# Side-chain chemistry at the interface of a nanobody and an Rv3235 family protein

A binder at this site has to accommodate a chemically mixed surface. Charged side chains lie among nonpolar and aromatic ones, spread over helices, strands and loops, and covering a charged group costs energy unless the binder replaces the water it displaces. The target is an Rv3235 family protein from Micromonosporaceae, possibly a single domain of it, and the binder is a 117-residue nanobody (VHH).

Target sequence: GASARPRRPAPQAGEPPAPPPHPAAQRFVGMCVEILNGYRPAAHLRQVTHPKHCAAVTDQLTRRTVRVRMSPSHAARQGSLVRVRRMLVSEPLPGVAELVAVLEQGTTAWAMAVRLERQTRPAPGTSTWLCTLVQVV

Starting nanobody sequence: QVQLQESGGGLVQPGGSLRLSCAASGFTISKYYLRWYRQAPGEEREFVAFISPSDGYTNYADSVKGRFTISRDNGKNTLYLQMNSLKPEDTAVYFCVARSWSGTESWGQGTQVTVSS

The two are predicted to dock like this:
Amino acid sequence: GASARPRRPAPQAGEPPAPPPHPAAQRFVGMCVEILNGYRPAAHLRQVTHPKHCAAVTDQLTRRTVRVRMSPSHAARQGSLVRVRRMLVSEPLPGVAELVAVLEQGTTAWAMAVRLERQTRPAPGTSTWLCTLVQVV
Amino acid sequence: QVQLQESGGGLVQPGGSLRLSCAASGFTISKYYLRWYRQAPGEEREFVAFISPSDGYTNYADSVKGRFTISRDNGKNTLYLQMNSLKPEDTAVYFCVARSWSGTESWGQGTQVTVSS
Repeated sequence: GASARPRRPAPQAGEPPAPPPHPAAQRFVGMCVEILNGYRPAAHLRQVTHPKHCAAVTDQLTRRTVRVRMSPSHAARQGSLVRVRRMLVSEPLPGVAELVAVLEQGTTAWAMAVRLERQTRPAPGTSTWLCTLVQVV
Repeated sequence: QVQLQESGGGLVQPGGSLRLSCAASGFTISKYYLRWYRQAPGEEREFVAFISPSDGYTNYADSVKGRFTISRDNGKNTLYLQMNSLKPEDTAVYFCVARSWSGTESWGQGTQVTVSS
């Protein structure tokens, strides 16, 4: 149940509560799926990924998948759209989230492990949670 | 029960405009991947437009870029497609499609758009 999950420390007076990782995890994995399906350019990962890690994250994301091309001739495509079969998210330490997404395209499935880290003072226009690692297995 | 109902199709002259609506029930559209597809007689379904649930980013098939606009109204739980500068080749049945986070897709029944010269 919802009450069994670890709770974040209470916010200090005058500050908004620190956001939980689950919406950020959904946003990050959703953006990855949009990129893999050809709906969104990979450069948009900069909005949700720590700058130090953007190149490595992009490389890992695209390692195993055949990108879907949007084409008038849908019958010429080789496979189905990528979807999320399952996603599990945990916050093993405050401000460190770990998730595993099981992705599926046609009959092929693979796992994507993601680490997100909460930014104390996020840059304008970036997420409070930023991806620092992706590993595709 | 997840349901999608398209409306707003009809007959229009070339160069005209139509606005399609897709009313959703049984789920909240703000959390779903939303798309429009179309199918002309004897053709396969083709992608038209996409809007992201996370930030509202939009993308379009090349054949409709600059003429069609996808949007949503979360308060009315409704997806829209504004179609301008319509051409005879836009004649098709238009479908709205919602895909859940887990990948389950729901399709509307479609609405006919006919652009006649």

All structures here are computed models, and every effect on binding is a prediction drawn from them. Residues are numbered sequentially along each chain, not by an antibody scheme.

In the starting model, the nanobody's CDR1 residues Y33 and R35 lie against target E34 and Y39, respectively, and framework F47 also touches Y39. CDR2 meets target E34, Y39, R40, P41 and H44, while CDR3 reaches Q26, L81, V84 and M87. Each round applies its mutations to the best design so far and is compared with that design.

## CDR3 and CDR2 at the target's strands and helices

Round 1. With R99S in place, predicted binding rises. The CDR3 arginine lies against target L81, whereas the serine has no persistent contact with the target. The contacts alone do not explain the gain, although removing a long, flexible cation near target R83 may relieve an electrostatic or conformational cost. R99S is carried forward.

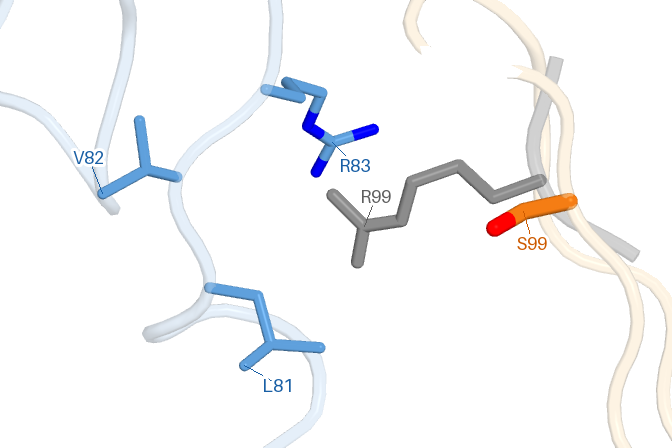
R99S beside target L81, V82 and R83, with the old side chain in gray, the new one in orange and target residues in blue. These views use one predicted model apiece and draw its polar contacts as dashes; the text counts only contacts that most of the models share.

Round 2. Together, S54Y and W101F are predicted to improve affinity for the target. In CDR2, S54 only grazes target R40, but the tyrosine lies along helical residues R27, G30 and E34. A glycine leaves room on a helix surface that a flat ring can plausibly fill. In CDR3, phenylalanine keeps the tryptophan's contacts with target Q26, V29, V84 and M87, though a backbone-to-backbone hydrogen bond with V84 disappears. The binder also shifts its pose, and its F47 loses a contact with target M70. Neither mutation can be credited separately, and both are retained.

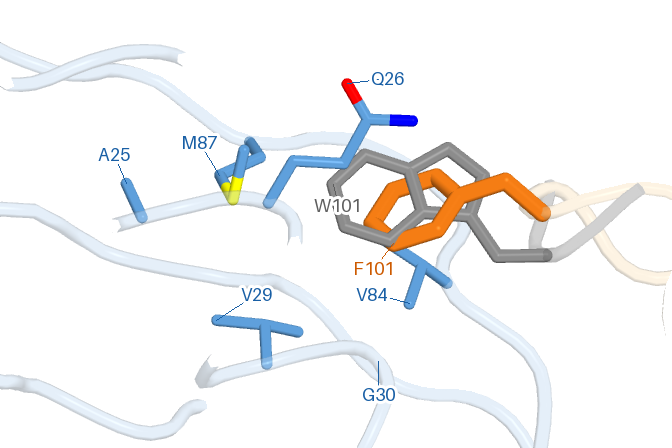
W101F among target A25, Q26, V29, G30, V84 and M87.

Round 3. For the variant carrying S52N and Y54F, the computed strength of binding shrinks sharply. Binder S52 hydrogen bonds to both target E34 and R40; asparagine bonds to and presses against E34 but loses R40. The ring at position 54, now without its hydroxyl, leaves target G30 and E34 and rests on Q26 and R27. Either disturbance could account for the loss, and the pair is dropped.

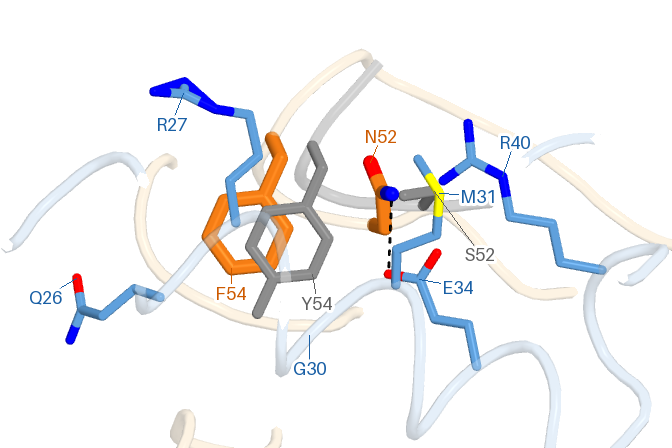
S52N and Y54F with target Q26, R27, G30, M31, E34 and R40.

Round 4. With P53K installed, the nanobody is expected to be a roughly equivalent binder. Proline and lysine alike only skim target E34, so the added positive charge makes no salt bridge with it. Neighboring binder residue Y54 picks up a contact with target M31, without a clear benefit. The best design so far keeps P53.

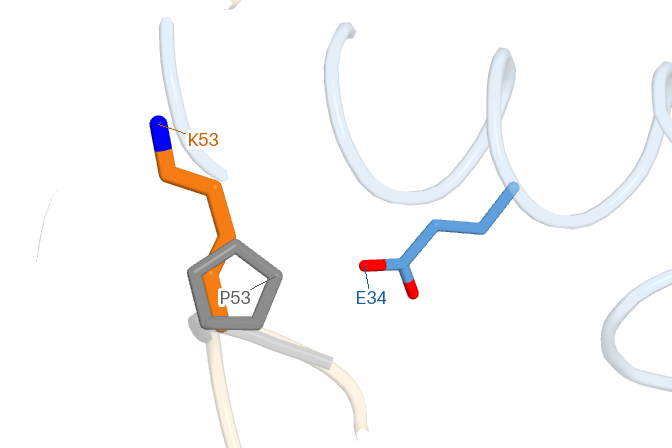
P53K near target E34.

Round 5. S102W is favorable for predicted binding to the target. The CDR3 serine makes only glancing contact with target R83 and V84. Tryptophan spans from loop residues P17, A18 and P20 to strand residues V84, R85, R86 and M87. It hydrogen bonds to the backbone of A18, and its own backbone bonds to R83. Binder Y54 also gains the contact with target M31.

The indole seems well suited here because it offers a broad face to prolines and other nonpolar groups while carrying an NH that can donate a hydrogen bond. S102W joins the best design so far.

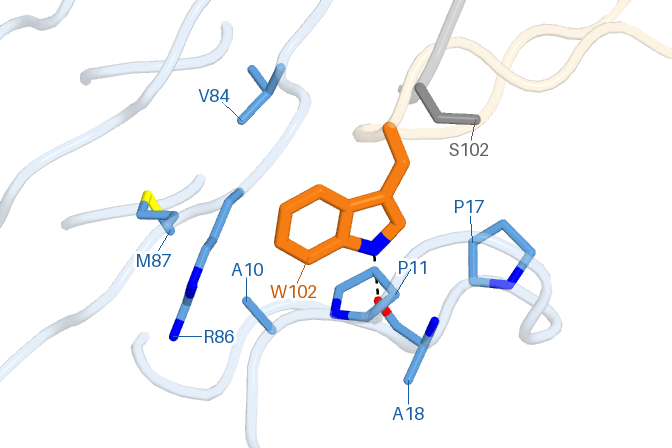
S102W with target A10, P11, P17, A18, V84, R86 and M87.

## CDR2 around target R40

Round 6. It seems that Y57D, when placed in the best design so far, is strongly unfavorable to modeled binding. The CDR2 tyrosine covers target R40, P41 and H44. Aspartate forms a salt bridge with R40 but gives up that packing. Elsewhere, binder Y37 gains a hydrogen bond to target Y39, and binder Y54 loses target M31. An ion pair apparently cannot replace the surface the ring covers, perhaps in part because binder D55 already pairs with R40. Y57 stays.

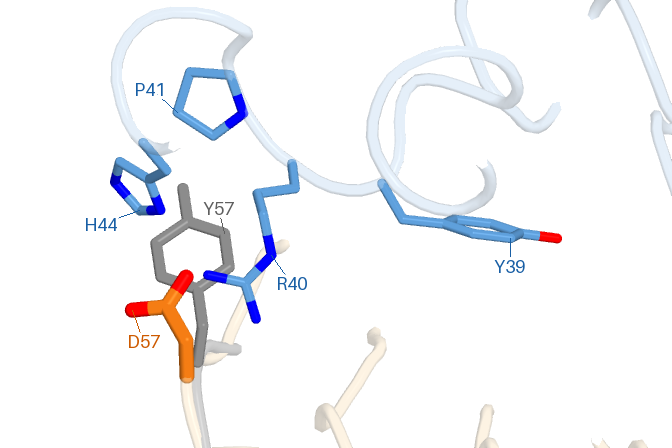
Y57D with target Y39, R40, P41 and H44.

Round 7. With S52R and D55E in place, predicted binding falls steeply. Before the change, binder S52 hydrogen bonds to target E34 and R40, and binder D55 forms its salt bridge with R40. The variant cannot be placed reliably on the target, so no new contacts can be assigned. Both mutations lengthen side chains in a compact polar network, and this round cannot separate their effects. Neither is kept.

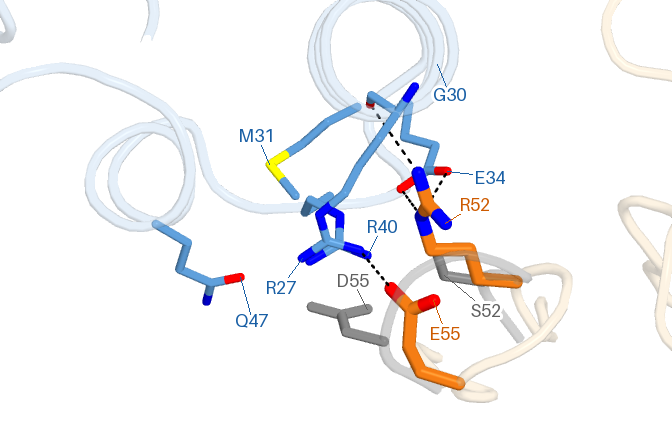
S52R and D55E with target R27, G30, M31, E34, R40 and Q47.

## CDR3 near target V29, V84 and M87

Round 8. F101K is predicted to weaken affinity for the target greatly. In the best design so far, the phenylalanine nestles against target P20, Q26, V29, V84 and M87. Lysine loses this packing and makes only a backbone-to-backbone hydrogen bond with V84. Binder W102 also loses its backbone bond to target R83, and binder Y54 loses target M31. This largely nonpolar patch accepts tryptophan or phenylalanine, but probably offers little to a flexible side chain with a charged tip. F101 is retained.

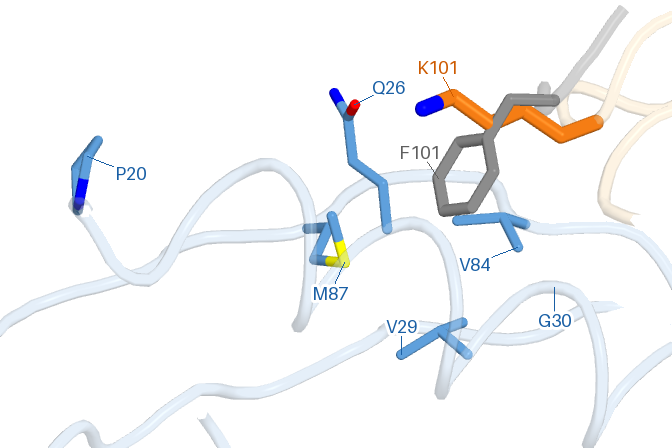
F101K among target P20, Q26, V29, G30, V84 and M87.

## CDR2 and its neighbors, from target E34 to H44

Round 9. For the Y57R variant, the modeled strength of binding shrinks markedly. Arginine still touches target R40 and H44 but loses the tyrosine's contact with P41, and binder N59 no longer hydrogen bonds to the backbone of target Y39. Positive charge beside R40 may add a penalty, but aspartate also fares badly here, so loss of the ring is the likelier common cause. The mutation is dropped.

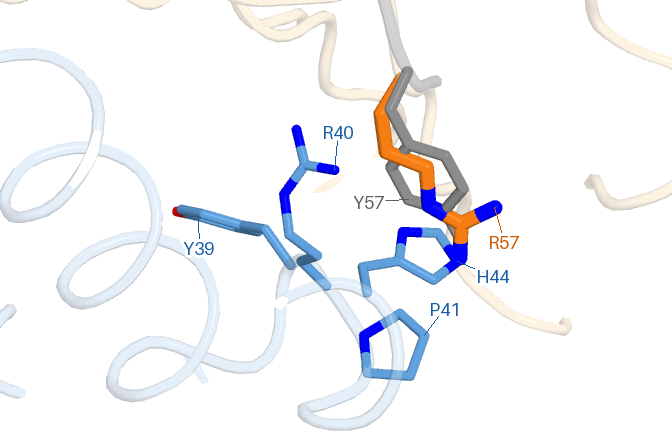
Y57R with target Y39, R40, P41 and H44.

Round 10. With S52R alone installed, the nanobody is expected to be a far inferior binder. The serine's hydrogen bonds to target E34 and R40 give way to a model with no dependable binding orientation. S52R is thus sufficient for a loss like that in round 7, and the effect of D55E remains unknown. Although arginine could in principle pair with E34, it probably needs more room than this position allows and would bring positive charge close to R40. S52 stays.

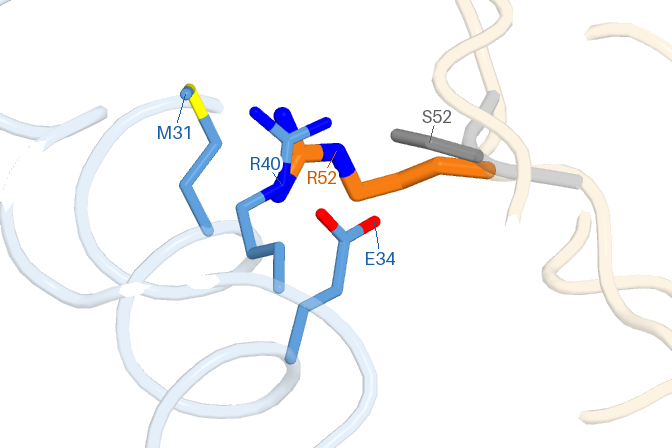
S52R, with the variant laid onto the earlier design's pose, beside target M31, E34 and R40.

Round 11. N59M has essentially no effect on predicted binding. The CDR2 asparagine both touches target Y39 and hydrogen bonds to its backbone, while methionine keeps only the packing. That hydrogen bond therefore appears dispensable, or is offset by methionine's nonpolar contact, and its loss is unlikely to explain round 9 by itself. The best design so far keeps N59.

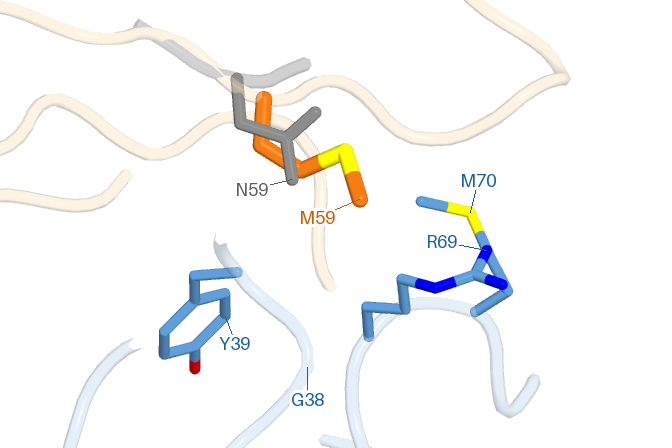
N59M with target G38, Y39, R69 and M70.

Round 12. It seems that F50L is unfavorable to computed binding. The CDR2 phenylalanine reaches both target E34 and Y39, but leucine reaches only Y39, and binder N59 stops packing against that tyrosine. Leucine preserves hydrophobicity, so the ring's size and flat shape are probably what matter. F50 is retained.

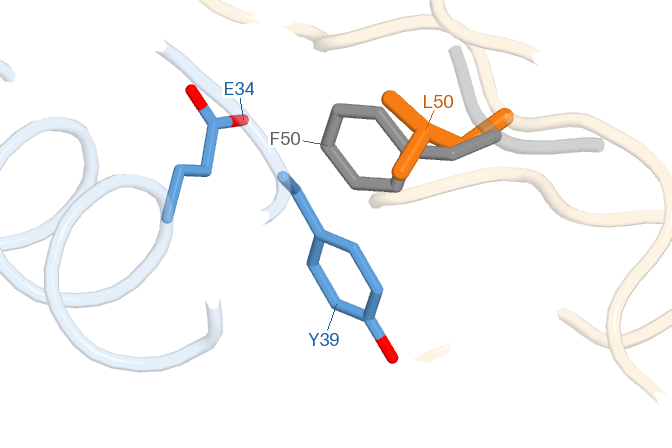
F50L with target E34 and Y39.

Round 13. With Y57L and G103S in place, predicted binding falls a long way. Leucine touches target R40 and H44 but, unlike tyrosine, misses P41. In CDR3, G103 merely brushes target R83, and serine makes no lasting contact. Binder W102 loses its backbone bond to R83, while binder W107 gains a contact with target Q78. The result fits a need for the ring at position 57, but replacing the glycine may also disturb the CDR3 backbone. Both mutations are discarded.

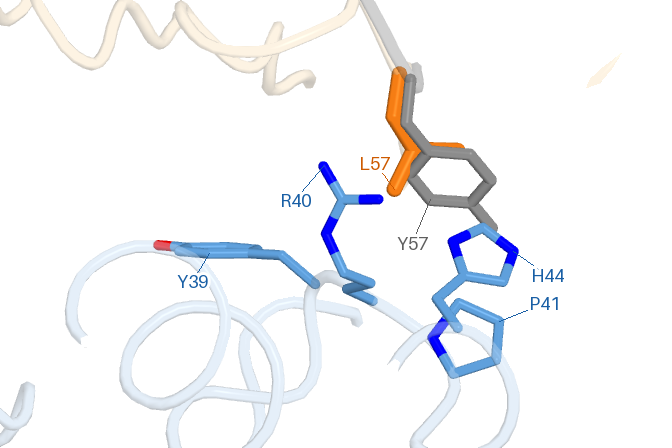
Y57L with target Y39, R40, P41 and H44.

Round 14. The combination of R35Y and F50V is predicted to weaken affinity for the target. Binder R35, in CDR1, hydrogen bonds to target Y39 and lies against it; tyrosine preserves only the packing. Valine at position 50 keeps target Y39 but loses E34, as leucine does. The smaller side chain at 50 could be enough to explain the decline, so the role of R35Y is unresolved. Neither is carried forward.

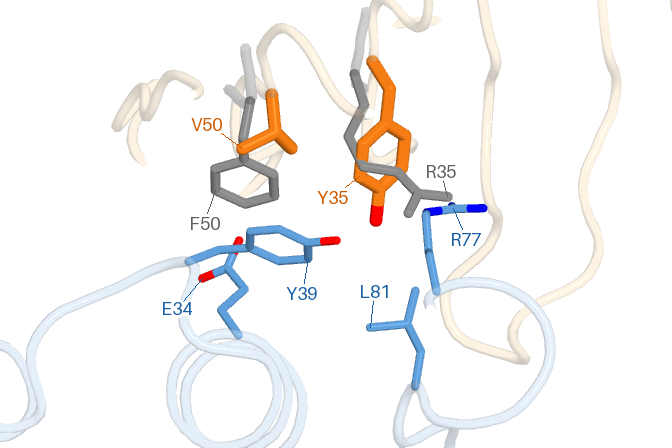
R35Y and F50V with target E34, Y39, R77 and L81.

Round 15. For the Y57K variant, the expected strength of binding shrinks substantially. Of the tyrosine's partners, target R40, P41 and H44, lysine keeps only H44. Binder N59 also loses its bond to the backbone of target Y39. Acidic, basic and aliphatic replacements at position 57 all lose P41, which suggests that the tyrosine's value lies in covering the whole patch. Y57 remains.

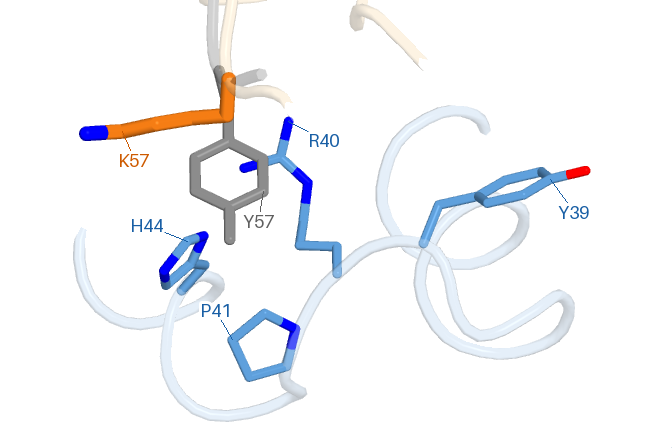
Y57K with target Y39, R40, P41 and H44.

Round 16. With D55L and G103Q installed, the nanobody is predicted to be a much inferior binder. Beforehand, binder D55 pairs with target R40 and binder G103 sits at the edge of target R83; afterward, the model finds no trustworthy arrangement of the complex. Leucine cannot form the salt bridge, and glutamine restricts the backbone freedom that glycine allows. Either may be responsible, and the pair is dropped.

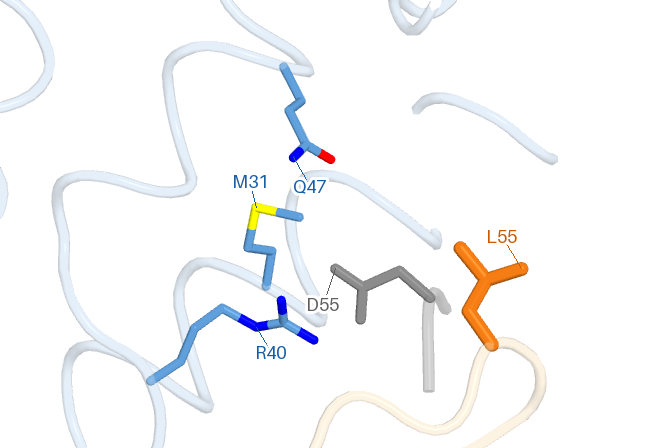
D55L with target M31, R40 and Q47.

## The whole interface

The best design overall comes from round 5 and carries S54Y, R99S, W101F and S102W. It is predicted to bind far better than the starting nanobody, and its interface is modeled with confidence.

Final nanobody sequence: QVQLQESGGGLVQPGGSLRLSCAASGFTISKYYLRWYRQAPGEEREFVAFISPYDGYTNYADSVKGRFTISRDNGKNTLYLQMNSLKPEDTAVYFCVASSFWGTESWGQGTQVTVSS

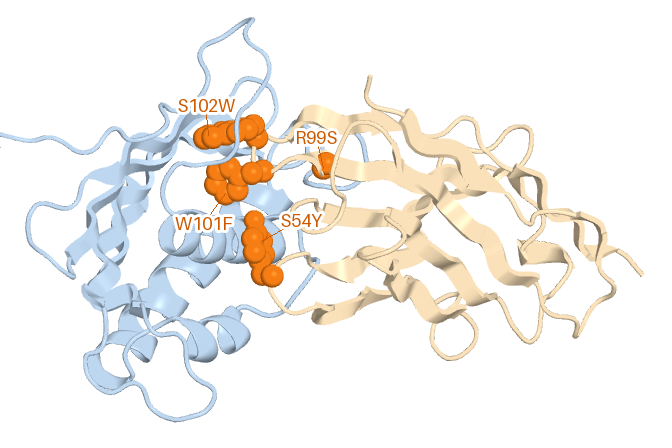
The whole final complex, with the target in pale blue, the binder in pale orange and the side chains that differ from the start as orange spheres.

The predictions favor broad aromatic side chains arranged around a compact polar center. In CDR3, they favor F101 against target P20, Q26, V29, V84 and M87, and W102 between the proline-rich loop and the strand. Serine is preferred to arginine at 99, despite making no stable contact. In CDR2, they favor Y57 across target R40, P41 and H44, and F50 across E34 and Y39. Y54 lies along the helix near target G30, though its benefit is seen only together with W101F.

At the polar center, the favored arrangement is a small hydroxyl side chain at binder position 52, bonding to target E34 and R40, with D55 pairing with R40. Binder Y33, R35, F47 and N59 complete the contacts around target E34 and Y39. Lysine at 53 and methionine at 59 are tolerated without predicted gain.

The predictions argue against arginine at 52, a charged side chain in place of the ring at 57 or 101, and a smaller aliphatic side chain at 50. Changes to R35, D55 and G103 appear only in paired mutations that lower predicted binding, so keeping those residues is a reasonable precaution, although their individual importance is unknown.